# Side-chain swaps in a nanobody against a Synechococcus nucleotidyltransferase

The target is a nucleotidyltransferase from an unclassified Synechococcus.

Target sequence: MAMASPPSNSNTVAEIRERKLQRRLADLRDSAERLVVGCPGGSLWLFGSLARGDWDAYSDVDMLAIAATSEDAETLADAVFSHQVADDVLALSTTEWERLRCSQDPYWQAISRDALCLAKG

Starting nanobody, numbered sequentially along the chain: QVQLVETGGGLVQPGGSLRLSCTASGFTFSFYAMTWYRQAPGKQRELVAVILARRSRTNYTDSVRGRFTISRDNTKNMVYLQMNSLKPEDTAVYYCNVIVSGSWGQGTQVTVSS

Backbone model:
């Protein structure tokens, strides 16, 4: 027997927060998709409080710009920053991204675990 | 060639303060997070503090939170560690680092002793 869905009340604090988060994520994805067009093989990822879901209205947007070479990653990161898509952006080659993902440091482990892909070029 | 040079260490009494500096070259400084690590005798190197690239958001290991402050100056390619309320367990060689580096610098010795 399938359980009936509870009545919806989309005005709870938690539901309002979730809709705001999804709207912010949709806007970021749209911006990221436009930016990666200029960087074949590149990708843009969100990390920090927004990626973890523990954000507030004033939370910063932190991003990773990943590409095959450091030069391409830096160009993509500069585009993110100059178009004001993110408050901070780190450039990483794919080799550096792999090193970060394999890090034993809890800080870097948390970033690599929680990072959310926004777009791939 | 990535180069990282740490300075500012020394001998200080418990409760004292030191400011470490790191001069960085060989990469585009403003695109990368910078870190401070430390290694006490007989122990593994541990992460102490992280600062992100441009908005300079920071994070710290629990044992130094509230006592140490990491900062950076992207116009000078410098990263700093202000260490206040120093304790004997802070005694270590301190290193700065960046993900693009394949090696460690010489570090700077901090000794907290009465």
């Amino acid at each position: 027997m399938a359980m009936a869905s509870p009545p919806s009340n989309s005005n709870t604090v938690a539901e309002i927060r979730e809709r705001k988060l999804q709207r912010r994520l949709a806007d970021l994805r749209d911006s990221a998709e436009r930016l990666v067009v200029g960087c074949p093989g590149g990708s843009l990822w969100l990390f920090g409080s927004l990626a973890r879901g523990d954000w507030d209205a004033y939370s910063d947007v932190d991003m990773l710009a990943i590409a095959a070479t450091s030069e391409d990653a830096e160009t993509l990161a500069d585009a993110v920053f100059s178009h004001q898509v993110a408050d901070d952006v780190l450039a990483l080659s794919t080799t550096e991204w792999e090193r970060l993902r394999c890090s034993q440091d809890p800080y870097w482990q948390a970033i690599s675990r929680d990072a959310l892909c926004l777009a791939k070029g | 060639q990535v180069q990282l040079v740490e300075t500012g260490g020394g001998l200080v009494q418990p409760g004292g303060s030191l400011r470490l500096s790191c001069t960085a070259s060989g990469f585009t400084f403003s695109f990368y997070a910078m870190t401070w690590y430390r290694q006490a005798p007989g122990k593994q190197r541990e992460l102490v503090a992280v600062i992100l690239a441009r908005r300079s958001r920071t994070n710290y290991t629990d044992s130094v939170r509230g006592r140490f402050t990491i900062s950076r100056d992207n116009t000078k390619n410098m990263v700093y560690l202000q260490m206040n309320s120093l304790k004997p367990e802070d005694t270590a060689v301190y290193y700065c680092n960046v993900i693009v580096s394949g090696s460690w610098g010489q570090g700077t010795q901090v000794t907290v002793s009465s």

Every structure and change in binding described here is a computed prediction, not a measurement.

## Trial 1: T to N at position 28

Swapping T to N at position 28, in CDR1, seemingly raises predicted affinity over that of the starting design, the first baseline. Threonine hydrogen-bonds to the target's helical E74. Asparagine keeps that bond and also rests against the glutamate, while binder Y32 gains contact with target A91. The longer polar side chain may let the loop sit more snugly. This variant becomes the baseline.

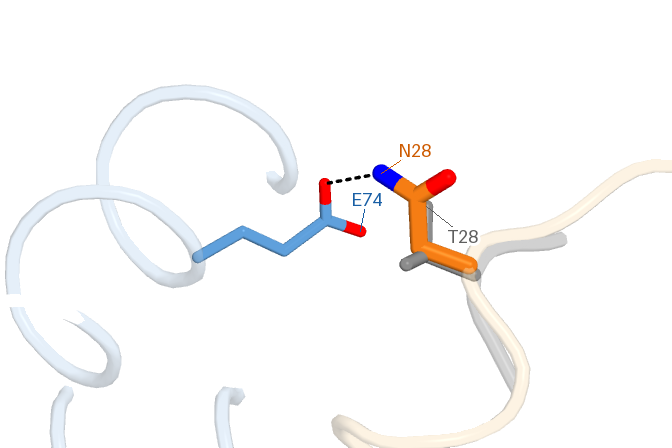
T to N at position 28 beside target E74, with the old side chain gray, the new one orange and target residues blue. These views use one predicted model apiece and draw its polar contacts as dashes; the text counts only contacts that most of the models share.

## Trial 2: F to I at position 31

Scoring of F to I at position 31, also in CDR1, places its predicted binding far below the baseline. Phenylalanine lies against target E74, A77, D78 and A91, and its backbone hydrogen-bonds to that of A91. The variant yields no reliable model of the complex. With its present neighbors, the smaller, branched isoleucine may be unable to anchor the loop as the ring does. The swap is dropped.

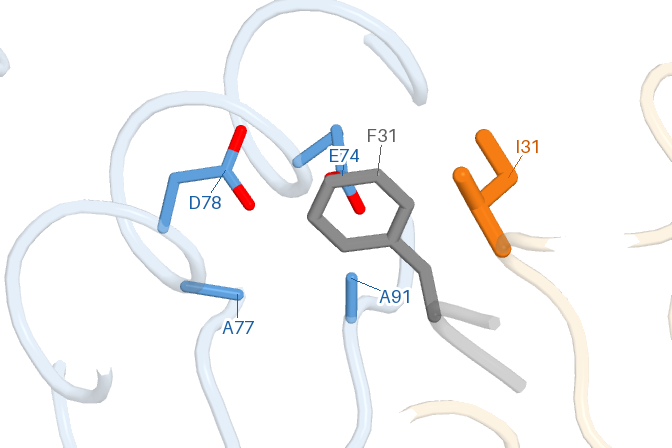
F to I at position 31, with target E74, A77, D78 and A91.

## Trial 3: L to H at position 52, R to N at position 54

If L to H at position 52 and R to N at position 54 are introduced into CDR2, binding is expected to weaken sharply. In the baseline, L52 meets the target's hydrophobic F47 and L90. Binder R54 forms a salt bridge with target D78, leans on F81 and bonds to D88 through its backbone. The variant cannot be placed with confidence. Polar histidine may suit the greasy patch poorly, though the swaps cannot be judged separately. Neither is kept.

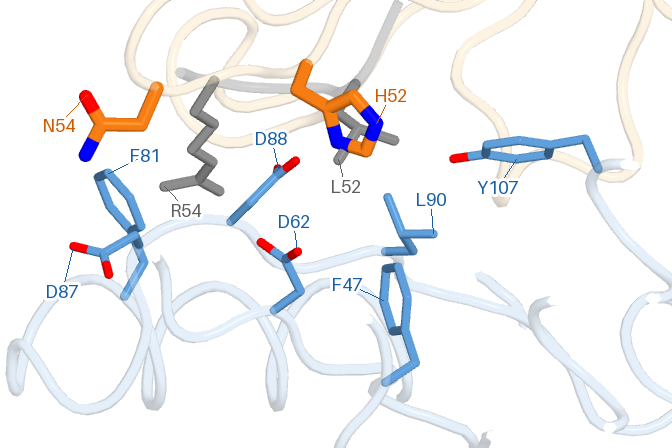
L to H at position 52 and R to N at position 54, with target residues including F47, F81, D88 and L90.

## Trial 4: Y to R at position 32, L to A at position 52, I to W at position 99

Once Y to R at position 32, L to A at position 52 and I to W at position 99 are made, the binder is predicted to grip far more loosely. The baseline's Y32 hydrogen-bonds to target E74, and its I99, in CDR3, sits against target L92, E96 and R99. No dependable binding arrangement emerges for the variant. Alanine could leave a hollow beside target L90, and tryptophan could crowd the space isoleucine fills, but no one swap can be blamed. The baseline stands.

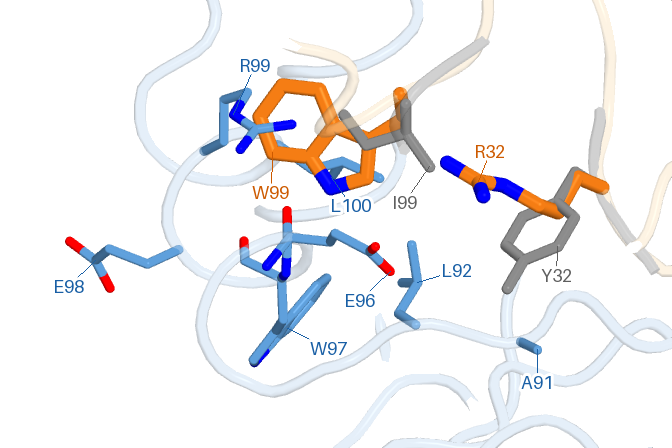
I to W at position 99 and Y to R at position 32, laid onto the baseline's pose, with target residues including A91, L92, E96 and R99.

## Trial 5: L to V at position 52, R to K at position 54

With L to V at position 52 and R to K at position 54, the binder's modelled grip is far worse. Both swaps preserve chemical class, yet the variant's position on the target is uncertain. Valine may be too short to reach target F47 and L90, and lysine may not reproduce arginine's fit beside D78 and F81. Both are discarded.

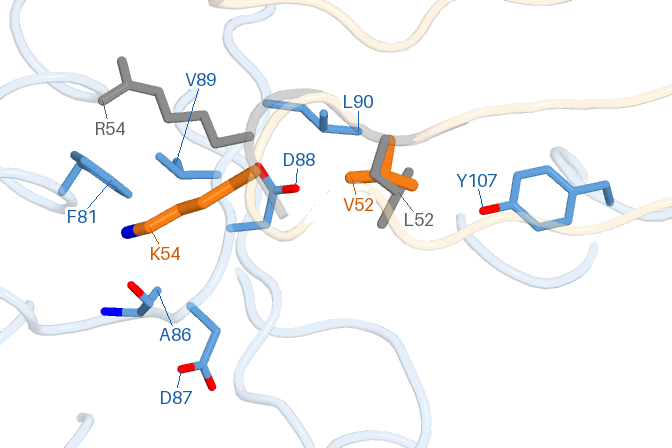
R to K at position 54 and L to V at position 52, laid onto the baseline's pose, with target residues including F81, D88 and L90.

## Trial 6: F to I at position 31, Y to R at position 32, L to M at position 52

Swapping F to I at position 31, Y to R at position 32 and L to M at position 52 appears to give higher predicted affinity than the baseline. Binder I31 gives up the backbone bond to target A91 and rests against E74, D78 and F81. Where tyrosine offered E74 a hydrogen bond, R32 forms salt bridges with target E74 and E96 and bonds to the backbone of A91. Flexible M52 retains target L90 and trades F47 for D88.

Elsewhere, binder N28 loses its hydrogen bond to E74. In the framework, Y37 shifts its hydrogen bond from target D105 to W108, and the binder's L47 gains a backbone bond to D105.

Isoleucine at 31 fares badly alone, so its effect depends on its companions. Arginine may supply the anchoring that phenylalanine provided, although its contribution is not isolated. All three swaps enter the baseline.

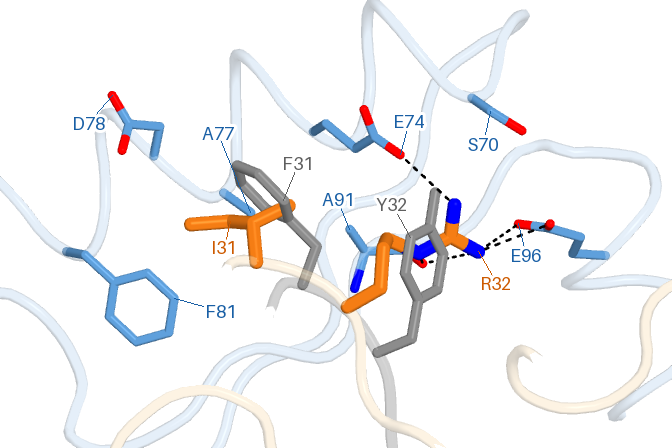
F to I at position 31 and Y to R at position 32, with target residues including E74, F81, A91 and E96.

## Trial 7: N to T at position 28, R to Y at position 32, I to N at position 99

Scoring of N to T at position 28, R to Y at position 32 and I to N at position 99 puts predicted binding far beneath the baseline. No trustworthy complex is obtained. Tyrosine cannot make arginine's salt bridges, and it recreates the I31 and Y32 pairing of trial 2. Asparagine at 99 also puts a polar group where isoleucine meets target L92 and W108. Either could matter, as could undoing the swap at 28. None is kept.

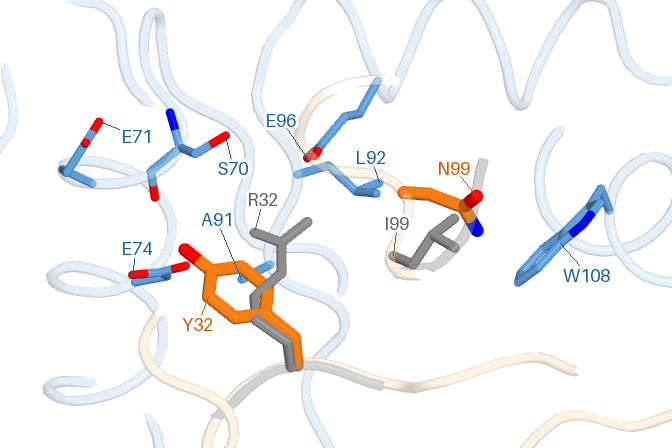
R to Y at position 32 and I to N at position 99, laid onto the baseline's pose, with target residues including E74, L92, E96 and W108.

## Trial 8: G to L at position 102

If G to L at position 102 is introduced into CDR3, predicted binding drops steeply. Glycine only grazes target R99, whereas leucine lies against it. Binder V100 exchanges its packing against R99 for a backbone bond, binder I31 loses target D78, and binder R57 loses its salt bridge to D88. The loop may need glycine's small size or backbone freedom more than an extra contact. Glycine stays.

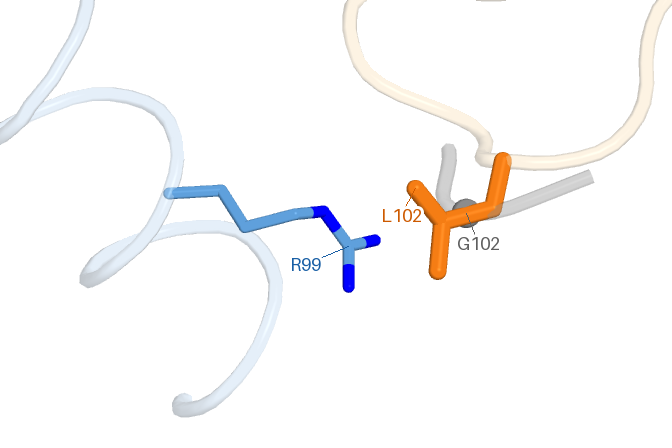
G to L at position 102, beside target R99.

## Trial 9: V to W at position 50

Once V to W at position 50 is made in CDR2, the binder is expected to hold the target much more loosely. Valine nestles against target Y107 and W108. Tryptophan keeps these contacts, reaches target F47 and hydrogen-bonds to Y107, but binder N59 loses Y107 and binder R32 loses its packing against A91. The large ring plausibly displaces its neighbors in a space that valine already fills. Valine is retained.

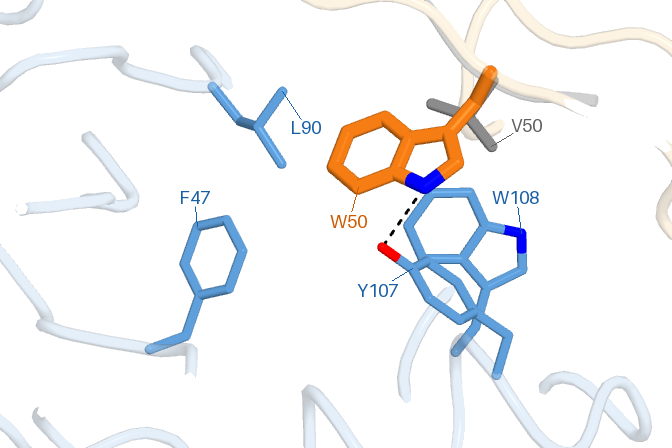
V to W at position 50, with target F47, L90, Y107 and W108.

## Trial 10: F to M at position 27, N to S at position 28, I to P at position 31

With F to M at position 27, N to S at position 28 and I to P at position 31, the computed grip is far worse. Binder F27 only brushes target E74 and N28 rests on it, but neither replacement holds a lasting contact. Proline scarcely reaches E74 and loses D78 and F81, while binder R32 lets go of A91. CDR1 seems to peel away from the target helix, perhaps because proline constrains the backbone. The set is dropped.

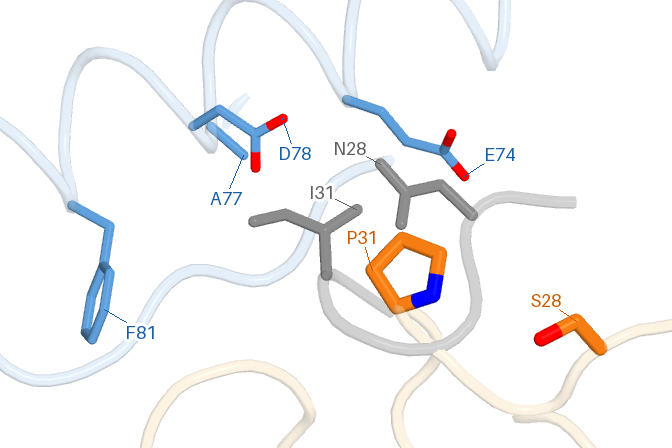
I to P at position 31 and N to S at position 28, with target E74, A77, D78 and F81.

## Trial 11: M to F at position 52, I to R at position 99

Swapping M to F at position 52 and I to R at position 99 seemingly leaves predicted affinity far lower than the baseline's. The variant has no convincing placement on the target. A rigid ring may not fit where methionine lies along target D88 and L90. Arginine would bring a charge to the hydrophobic surface of target L92 and W108. Neither swap is carried forward.

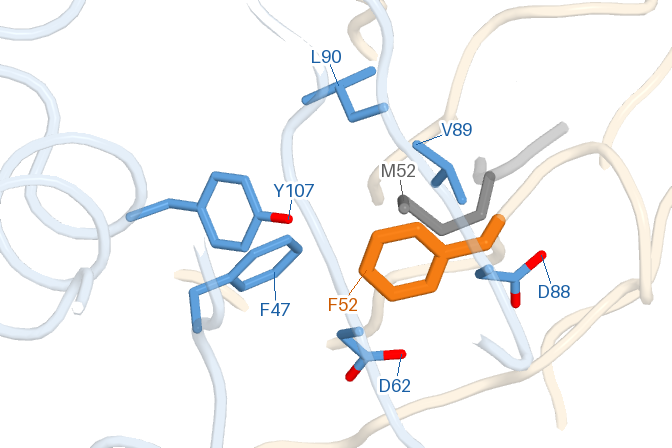
M to F at position 52, with target residues including F47, D88, L90 and Y107.

## Trial 12: N to D at position 59, V to A at position 100

Scoring of N to D at position 59 and V to A at position 100 ranks the variant's predicted binding below the baseline. Aspartate, in CDR2, keeps asparagine's contact with target Y107 but brings negative charge toward a largely acidic face. In CDR3, valine lies against target R99 and W108. Alanine instead meets target E96 and L100 and makes a backbone bond to R99. The added charge or the lost cover over W108 could explain the decline. The baseline is unchanged.

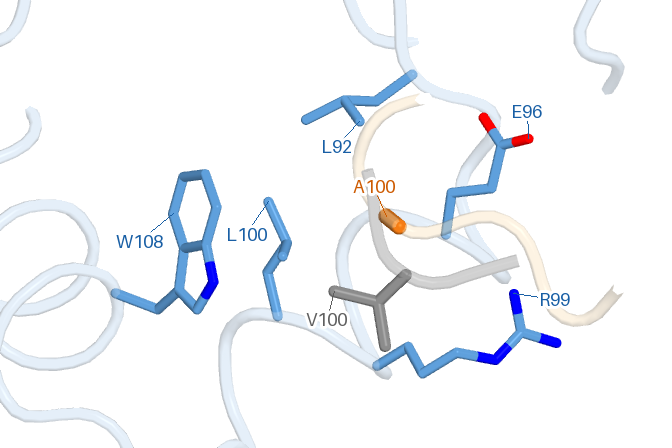
V to A at position 100, with target L92, E96, R99, L100 and W108.

## Trial 13: N to S at position 28, R to E at position 55

If N to S at position 28 and R to E at position 55 are introduced, binding is predicted to weaken. Serine replaces asparagine's packing against target E74 with a hydrogen bond. In CDR2, R55 has a salt bridge to target D87 and a backbone bond to D88. Glutamate loses both and sets its negative charge close to D87. Repulsion is the likelier cause, though it is not tested alone. Both swaps are set aside.

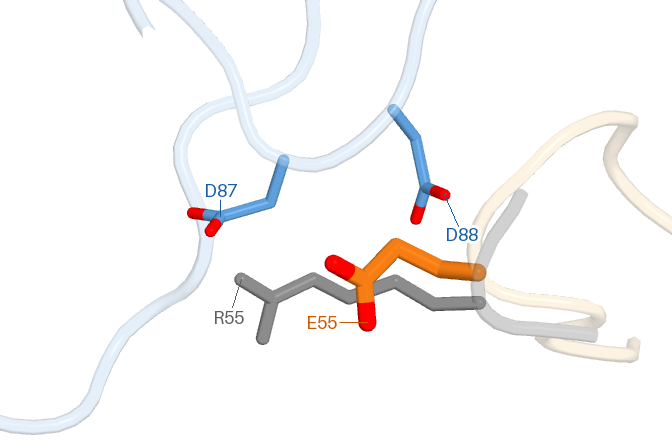
R to E at position 55, with target D87 and D88.

## Trial 14: R to S at position 54, S to G at position 101

Once R to S at position 54 and S to G at position 101 are made, the binder is predicted to grip more tightly than the baseline does. In this baseline, R54 merely leans on target F81. Serine keeps that contact and hydrogen-bonds to D88 and the backbone of D87, while binder R55 moves its salt bridge from D87 to D88. At 101, a faint contact with target R99 becomes a backbone hydrogen bond. The smaller residues may let both loops approach more closely. They share the credit and join the baseline.

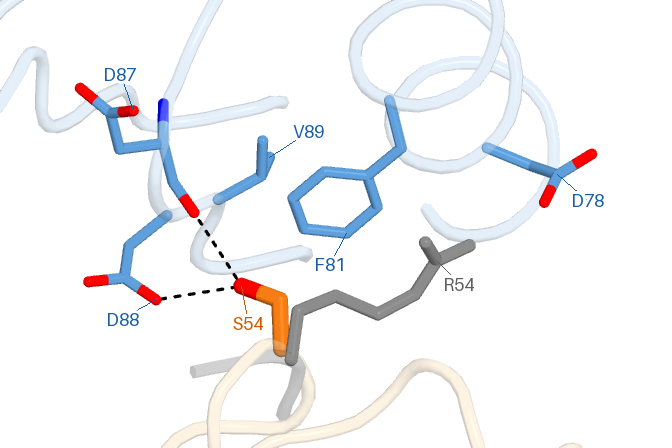
R to S at position 54, with target D78, F81, D87, D88 and V89.

## Trial 15: I to Y at position 99, G to P at position 102

With I to Y at position 99 and G to P at position 102, the modelled grip is worse. Tyrosine keeps isoleucine's contacts with target L92 and W108, adds L90, A91 and E96, and bonds to the backbone of A91. Proline presses on target R99, which glycine only skims. However, binder G101 loses its backbone bond to R99 and binder V100 loses target E96. Added bulk or stiffness may distort CDR3. Neither swap is kept.

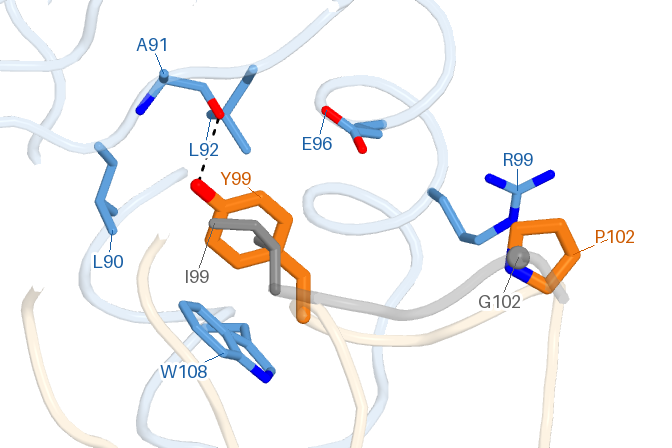
I to Y at position 99 and G to P at position 102, with target L90, A91, L92, E96, R99 and W108.

## Trial 16: I to Y at position 31, R to K at position 55

Swapping I to Y at position 31 and R to K at position 55 appears to lower predicted affinity greatly. Tyrosine loses isoleucine's contact with target E74 but reaches V89, hydrogen-bonds to D78 and restores the backbone bond to A91. Binder R32, however, loses its packing against A91. Lysine pairs with target D87, where arginine bridges D60 and D88. Those lost bridges may matter, but the contacts do not clearly explain so large a drop. The baseline stands.

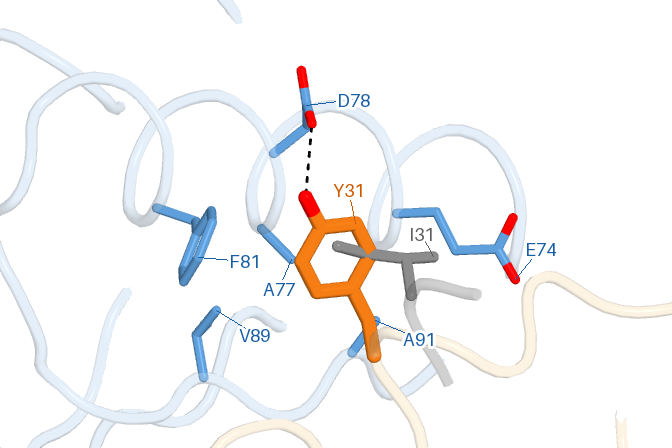
I to Y at position 31, with target E74, A77, D78, F81, V89 and A91.

## The final design

The best design is the trial 14 variant, predicted to bind far better than the start. It carries N28, I31, R32, M52, S54 and G101, and its interface is modelled with confidence.

Final sequence: QVQLVETGGGLVQPGGSLRLSCTASGFNFSIRAMTWYRQAPGKQRELVAVIMASRSRTNYTDSVRGRFTISRDNTKNMVYLQMNSLKPEDTAVYYCNVIVGGSWGQGTQVTVSS

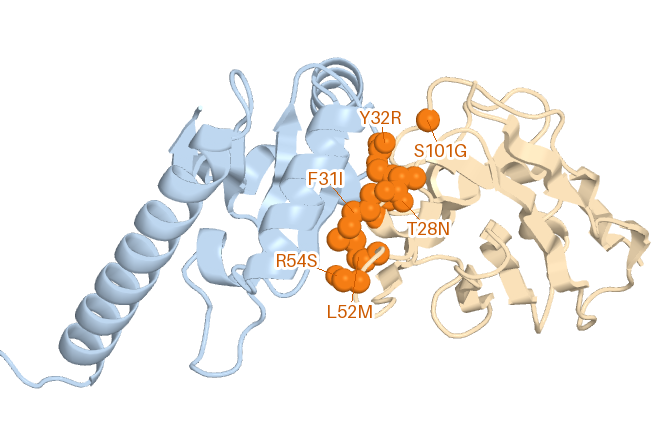
The whole final complex, with the target pale blue, the binder pale orange and the side chains that differ from the start as orange spheres.

## What this target wants from a binder

The predictions favor positive charge facing the target's acidic groups. Binder R32 pairs with target E74 and E96, while binder R55 and R57 engage the cluster of D60, D62 and D88. Short polar side chains suit binder positions 28, beside target E74, and 54, where serine bonds to the target's D87 and D88.

On the hydrophobic surface, the predictions favor moderately sized nonpolar residues: binder V50, I99 and V100 around target W108, and M52 against target L90. Binder I31 suits the helix bearing target F81, but is favored only together with R32 and M52. Framework Y37 and L47 support the binder's hold on target D105 to W108, and glycines at binder positions 101 and 102 appear to help CDR3 settle against target R99.

The predictions argue against tryptophan at binder position 50 and leucine at 102. Less directly, since these swaps come in combinations, they disfavor acidic residues at 55 and 59, proline at 31 or 102, lysine in place of R55, and aromatic, polar or charged replacements for I99. An added contact is no assurance of better predicted binding when neighboring residues lose theirs.